Client: My target is a HIRAN domain-containing protein from Methanobacteriaceae: MVKNEKFITVICFNKFHGKKIFKIGSILKLVKEPDNAYDAEAIRIEMRYAGKVGYLANSVKTVVRGTMSAGRVYDKINDEAAYAQVKFISNENVIARILEEEEIKDLKRDPESDLNFI

The starting design is a 67-residue minibinder: NEKEKKRELLEKMRRYFKNYEYPEEMIEIIDDDLDKGNNEFELEGERFYIDDFKLYKIIGGKKYLID

In silico complex, binder last:
């Protein structure tokens, strides 16, 4: 597998709760937004307790090198949602890793995991 | 030159972060951030800073050079 196909760039967080809501380890729910007026490949990001917190980057100007665009992720999401975990935070960027099915199963074994509530 | 200094910085980061989760992916992301002028980042709950091609760890608001 190409190594950088696992990471995504979070954008638009200043329109919602800002960057400070994100911590290393934060669990993000990735939800297709096909009725988005600006991008048919839009994927919104939701967090436990906060709701909508941003979007996945989908342009050459916003996608950080080494991360996947929303368009590439869109076709890989089967039905309802995918999940990601924040792994890297910089001055301008929030980067998360898409969780594999086995990782989701392992995390859900903890009844207090955020995954059981988003 | 700056290209060589950056290469040496990235090699140092590869050695320092080799036991972190996904070290090659994280270094690629940091490299891209440096090209954009973003020189502060957080990995595994630890804060880091890059200035003049030197890597620092931030503890209690103080910078400690990673040599």
């Amino acid at each position: 597998m190409v190594k950088n196909e696992k990471f995504i760039t979070v954008i638009c967080f200043n329109k919602f709760h800002g960057k400070k809501i994100f911590k290393i380890g934060s669990i993000l729910k990735l939800v297709k937004e096909p009725d988005n007026a600006y991008d048919a490949e839009a994927i919104r990001i939701e967090m436990r307790y906060a709701g909508k917190v941003g979007y996945l980057a989908n342009s050459v100007k916003t996608v950080v090198r080494g991360t996947m665009s929303a368009g590439r992720v869109y076709d890989k999401i089967n039905d309802e949602a995918a999940y990601a975990q924040v792994k890297f935070i910089s001055n301008e960027n929030v980067i998360a890793r898409i969780l594999e099915e086995e990782e989701i199963k392992d995390l859900k074994r903890d009844p207090e995991s955020d995954l059981n509530f988003i | 030159n700056e290209k060589e200094k950056k290469r040496e910085l990235l090699e140092k980061m590869r050695r320092y972060f080799k036991n972190y989760e996904y070290p090659e992916e994280m270094i690629e992301i940091i490299d891209d951030d440096l090209d954009k002028g973003n020189n502060e980042f957080e990995l595994e709950g630890e804060r880091f800073y890059i200035d003049d091609f030197k890597l620092y760890k931030i503890i209690g608001g103080k910078k400690y050079l990673i040599d």

How does it sit?

Consultant: None of these binders has been made or assayed, so every structure and outcome is a prediction. The binder's second helix lays Met26, Ile29 and Ile30 on a hydrophobic patch formed by target Phe7, Val64, Phe88 and Ile95. Its first strand makes backbone hydrogen bonds with target Ile89 and Asn91. Binder Glu21 forms salt bridges with target Lys87 and Arg97, as binder Asp31 and Asp32 do with target Arg65.

Client: Take the best design so far as the parent sequence each time. What does p.Tyr22Phe do?

Consultant: It is predicted to be neutral. Without its hydroxyl, this loop ring leaves target Phe7 and Arg97 for Phe88, apparently an even trade.

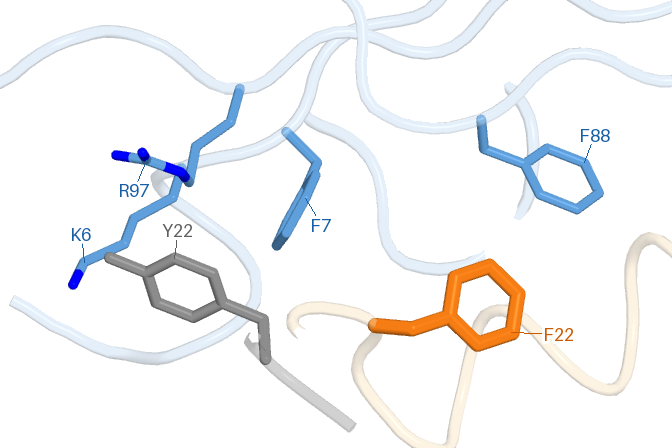
Binder p.Tyr22Phe, old side chain gray and new orange, with target Lys6, Phe7, Phe88 and Arg97 in blue. Only one of the repeated predictions is pictured each time, with dashes for its possible hydrogen bonds; the discussion ignores those that don't recur across predictions.

Client: And p.Met26Glu?

Consultant: The design ranks lower. Methionine lies against target Phe7 and Phe88, whereas the glutamate variant cannot be placed reliably. Burying a charge against aromatic rings is probably costly.

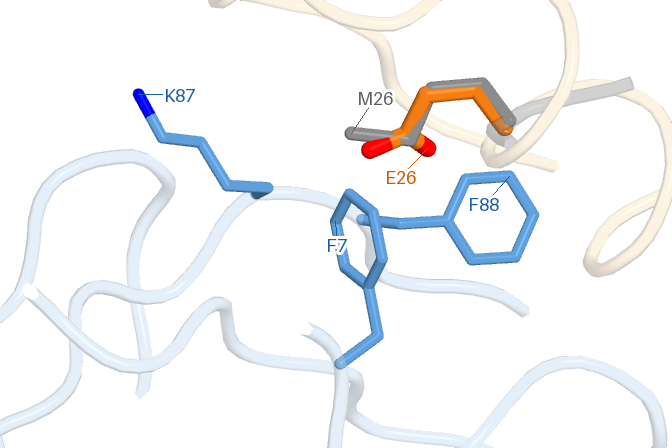
The p.Met26Glu variant overlaid on the parent pose, with target Phe7, Lys87 and Phe88.

Client: What about p.Glu21Arg/p.Glu25Pro?

Consultant: The pair is predicted to be tolerated, without gain. Binder Arg21 exchanges the bridges to target Lys87 and Arg97 for one to Glu5, though it sits near the positive Arg97. Binder Pro25 gives up glutamate's contacts with target Lys3 and Phe7. The binder shifts, bringing its Pro23 onto target Phe7 and Phe88, which may compensate.

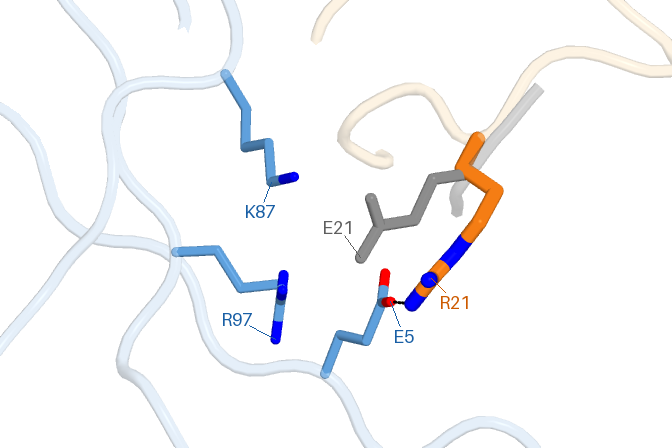
Binder p.Glu21Arg with target Glu5, Lys87 and Arg97.

Client: How does p.Asp32Met fare?

Consultant: It ranks about level. Methionine rests against target Arg65 in place of the salt bridge, and binder Asp31 loses its bridge too. Packing along arginine seems able to replace charge pairing here.

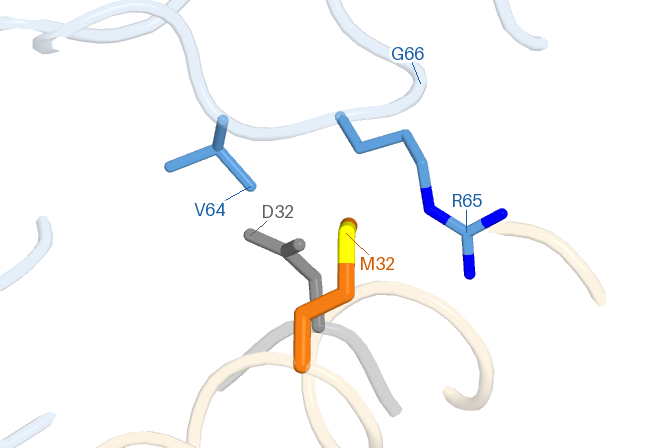
Binder p.Asp32Met with target Val64, Arg65 and Gly66.

Client: And p.Glu40Asp, in the first strand?

Consultant: This design ranks far higher and becomes the parent sequence. Aspartate keeps the backbone pairing with target Asn91 and adds another hydrogen bond to it. Binder Glu28 also settles against target Arg65 and Gly66, and binder Asp33 against target Phe88, although the bridge to target Arg97 goes. The charge is unchanged, so the shorter side chain may simply fit this target loop better.

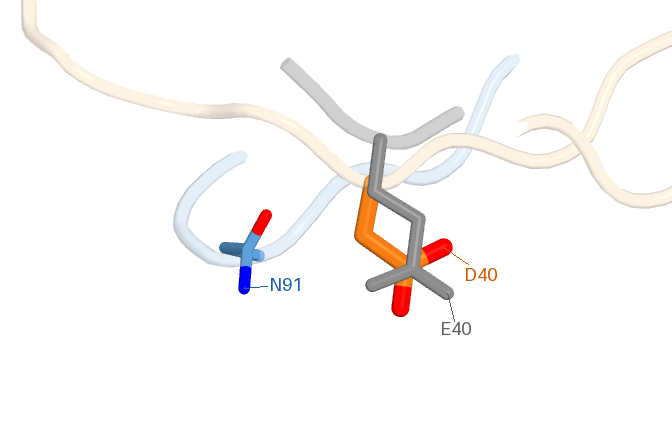
Binder p.Glu40Asp with target Asn91.

Client: What follows from p.Asn39Ile/p.Asp40Tyr?

Consultant: The predicted effect is strongly negative. Both original residues hydrogen-bond to target Asn91. Isoleucine only grazes it, while tyrosine keeps a hydrogen bond but loses the backbone pairing, and the binder moves. Small polar residues seem better suited here, though either mutation could be responsible.

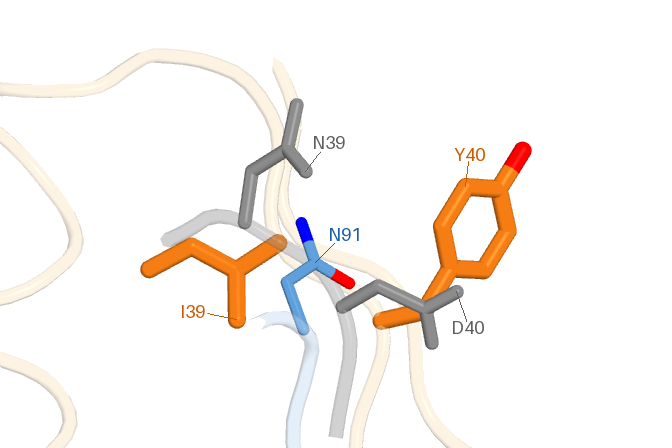
Binder p.Asn39Ile/p.Asp40Tyr with target Asn91.

Client: And p.Met26Leu/p.Lys36Leu?

Consultant: It ranks much lower. Binder Leu26 keeps target Phe7 but no longer reaches Phe88, and binder Tyr22 loses a hydrogen bond to target Arg97. Position 36 hardly meets the target before or after. These modest changes do not fully explain the drop.

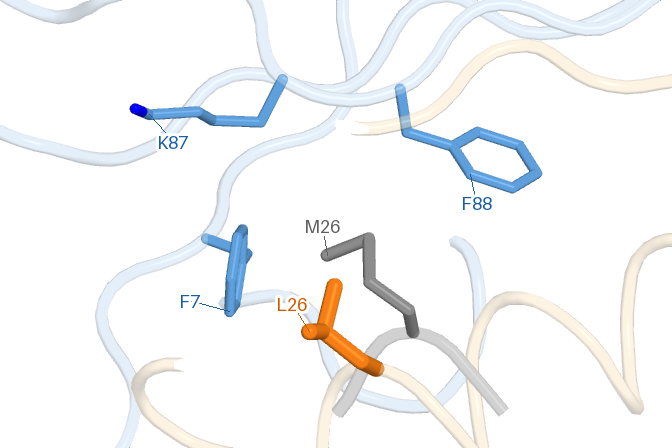
Binder p.Met26Leu with target Phe7, Lys87 and Phe88.

Client: What about p.Ile29Ala/p.Asn38Met?

Consultant: It is predicted to be highly damaging, and no dependable pose emerges. Binder Ile29 nestles among target Val64, Thr67, Phe88 and Ile95, while binder Asn38 hydrogen-bonds to the backbone of target Glu92. Alanine probably leaves a cavity, and methionine lacks asparagine's hydrogen-bonding amide.

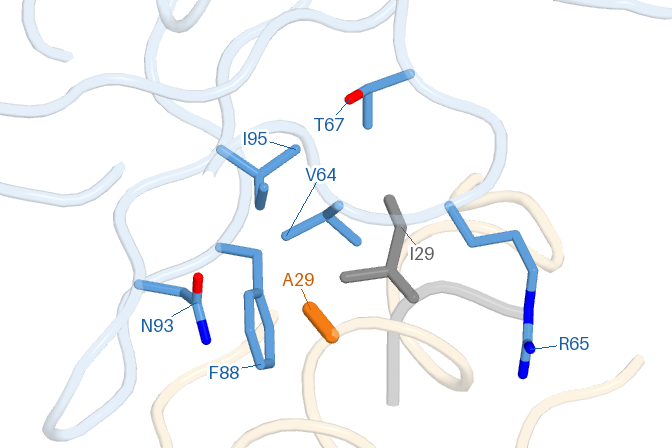
Binder p.Ile29Ala with target Val64, Arg65, Thr67, Phe88, Asn93 and Ile95.

Client: And p.Glu25Leu/p.Ile30Thr?

Consultant: That ranks far lower, with its placement uncertain. In the parent sequence, Glu25 contacts target Phe7 and Ile30 contacts target Phe88. A smaller, polar threonine may weaken the hydrophobic face, but the pair cannot separate the causes.

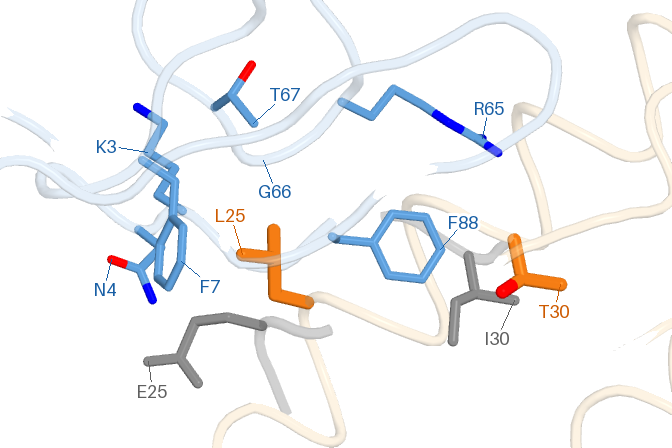
Binder p.Glu25Leu/p.Ile30Thr with target residues including Phe7, Arg65 and Phe88.

Client: What does p.Asp32Pro do?

Consultant: It is predicted to be severely deleterious. Aspartate touches target Val64 and holds Arg65 by both charge and backbone. Proline makes no lasting contact, and the binder repositions. Since methionine is tolerated here in the starting design, distortion of the helix is a likelier cause than lost charge alone.

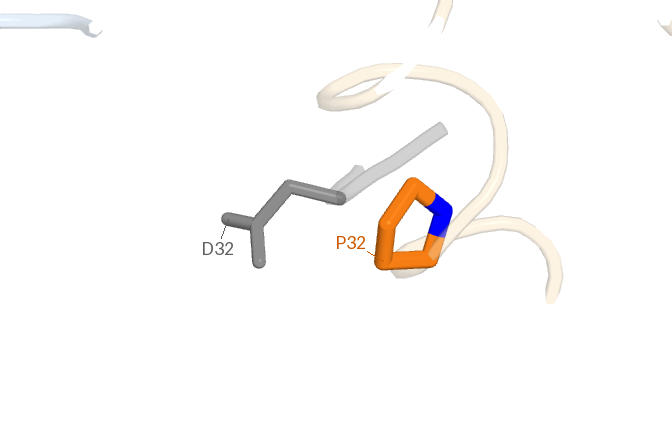
Binder p.Asp32Pro, with the old binder overlaid on the new pose.

Client: And p.Glu28Asp/p.Gly45Leu?

Consultant: The design ranks much lower. Binder Asp28 trades packing against target Arg65 and Gly66 for a salt bridge to Arg65, while position 45 still only brushes target Ile24. The pose changes, separating binder Glu21 and Tyr22 from target Lys87 and Arg97. The shorter acid may pull the helix over, or the loop may need glycine's flexibility.

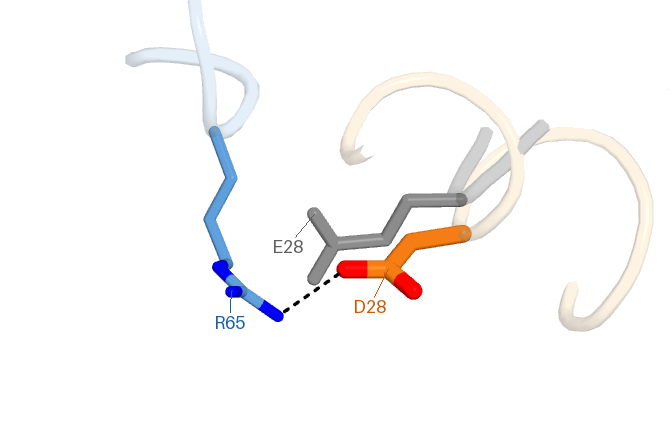
Binder p.Glu28Asp with target Arg65, the old binder overlaid on the new pose.

Client: How about p.Glu21Lys?

Consultant: The predicted effect is negative. A salt bridge with target Lys87 gives way to neighbouring positive charges, which presumably repel. The earlier arginine, accompanied by another mutation, finds target Glu5 as a partner; lysine does not.

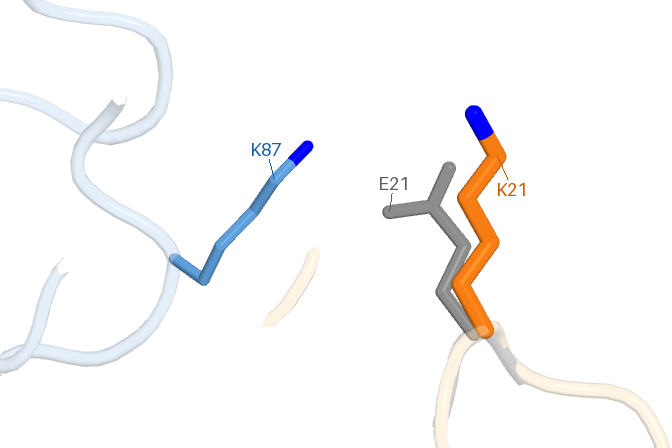
Binder p.Glu21Lys with target Lys87.

Client: And p.Glu28Tyr/p.Glu42Val?

Consultant: Together they are predicted to be very damaging. Binder Glu28 normally lies against target Arg65 and Gly66, while binder Glu42 touches target Ile24 and pairs with the Ile89 backbone. The variant has no trustworthy pose, so its contacts cannot identify the cause.

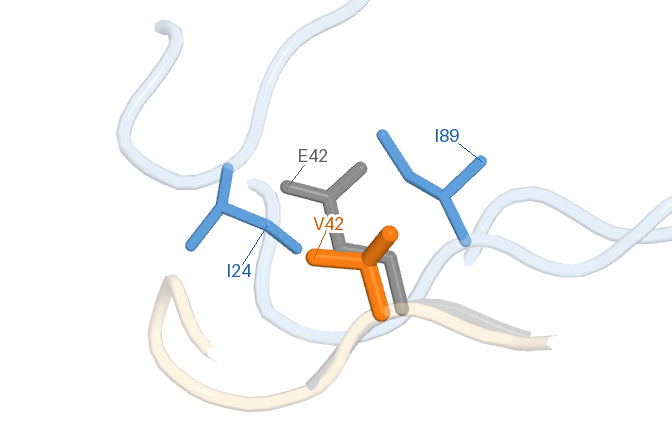
Binder p.Glu42Val with target Ile24 and Ile89.

Client: What about p.Glu25Leu alone?

Consultant: It ranks lower. Leucine keeps target Phe7 and adds Asn4 and Gly66, but binder Glu28, Ile29 and Asp32 each lose a contact with the target's Arg65 to Thr67 loop. A local gain seems to unsettle the helix. The earlier pairing with p.Ile30Thr falls further, suggesting that threonine adds harm.

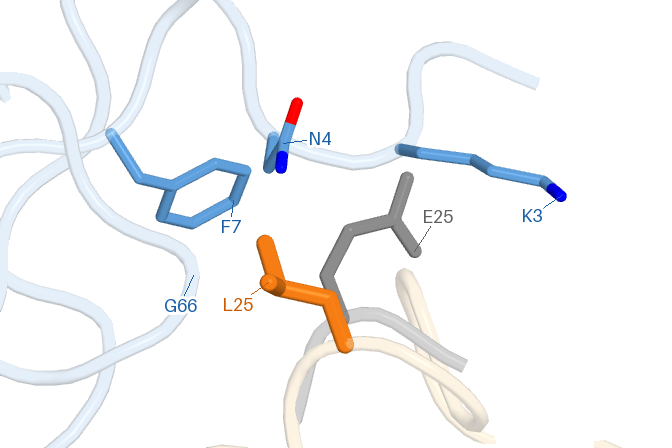
Binder p.Glu25Leu with target Lys3, Asn4, Phe7 and Gly66.

Client: And p.Lys6Arg?

Consultant: The ranking is essentially unchanged. Neither side chain on the binder's first helix steadily engages the target, and a new bridge from binder Glu28 to target Arg65 brings no evident gain.

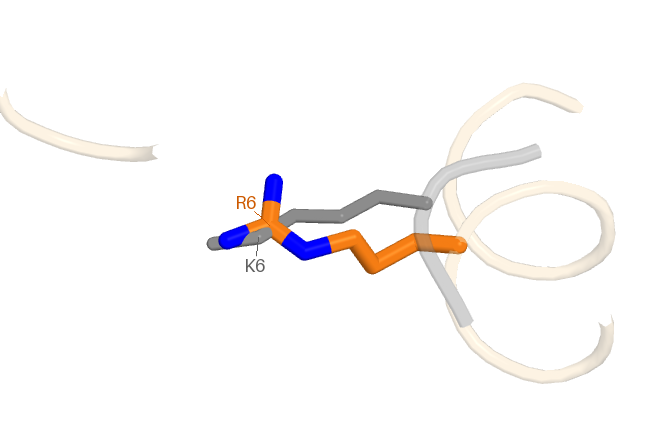
Binder p.Lys6Arg, with no target residue near enough to draw.

Client: What of p.Glu21Trp/p.Asn39Glu?

Consultant: It ranks far lower and cannot be positioned with confidence. The mutations replace the acid that bridges to target Lys87 and a residue that hydrogen-bonds to target Asn91. Disturbing either site could account for it.

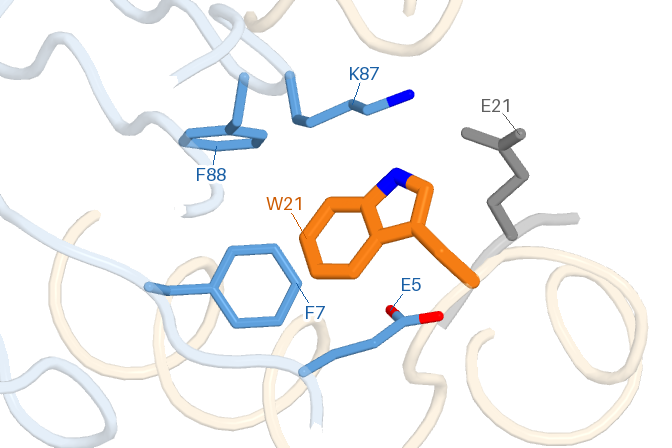
Binder p.Glu21Trp with target Glu5, Phe7, Lys87 and Phe88.

Client: And p.Asp33Asn/p.Lys36Gln?

Consultant: This is predicted to be beneficial, and both mutations join the parent sequence. Binder Asn33 retains contact with target Phe88 and hydrogen bonds to Ser90 and Asn93, and now also packs against Asn93. Binder Gln36 hydrogen-bonds to that same asparagine, where lysine scarcely reaches the target. Binder Glu21 and Glu28 gain bridges to target Arg97 and Arg65, though some contacts go, including binder Ile30 with target Phe88. Neutral amides seem to suit this polar spot, but neither earns the credit alone.

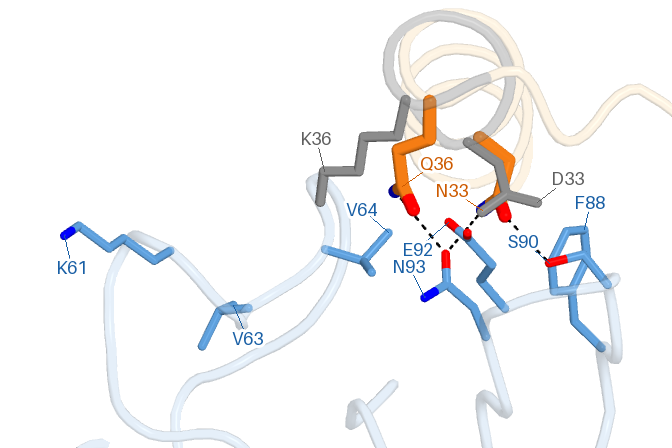
Binder p.Asp33Asn/p.Lys36Gln with target residues including Phe88, Ser90 and Asn93.

Client: What about p.Met26Ile/p.Glu42Val?

Consultant: It is predicted to be neutral, so the parent sequence stays. Binder Ile26 loses target Phe88 and only skims Phe7, but binder Leu43 reaches Phe88, perhaps compensating. Binder Val42 preserves the contact with target Ile24 and the backbone bond to Ile89. That casts suspicion on p.Glu28Tyr in the earlier pair, although the backgrounds differ.

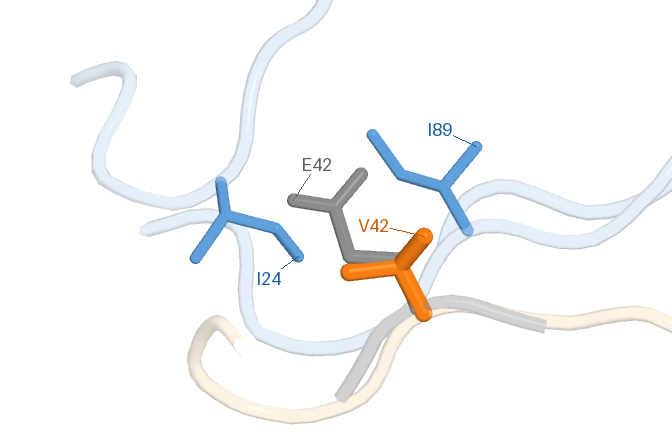
Binder p.Glu42Val with target Ile24 and Ile89.

Client: Which design is best overall?

Consultant: The one carrying p.Asp33Asn/p.Lys36Gln/p.Glu40Asp ranks far higher than the start and has a confidently predicted interface: NEKEKKRELLEKMRRYFKNYEYPEEMIEIIDDNLDQGNNDFELEGERFYIDDFKLYKIIGGKKYLID

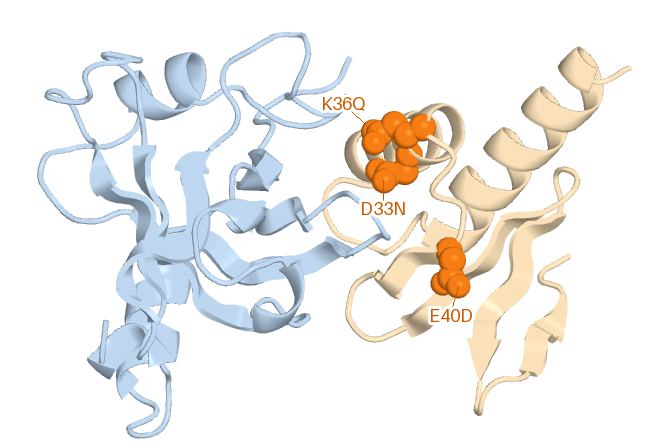
The final complex, target pale blue and binder pale orange, with side chains that differ from the start as orange spheres.

Client: So what does this target want from a binder?

Consultant: The predictions favor hydrophobic cover for target Phe7, Val64, Phe88 and Ile95, supplied by binder Tyr22, Met26, Ile29 and Phe41. Around that they favor acids: binder Glu21 near target Lys87 and Arg97, and binder Glu28, Asp31, Asp32 and Asp35 around target Arg65, though not every bridge is essential. Amides at binder positions 33 and 36 together suit the target's Ser90 and Asn93 region. Binder position 42 pairs through its backbone and can accommodate glutamate or valine. Aspartate at binder position 40 gives the largest predicted gain, although its bonds to target Asn91 are not evident in the final model.

On the binder, the predictions disfavor glutamate at 26, lysine at 21, leucine at 25 and proline at 32. Less certainly, because the evidence comes from paired mutations, they argue against shrinking Ile29, making Ile30 polar, or placing bulky hydrophobic residues at 28 or 38 to 40.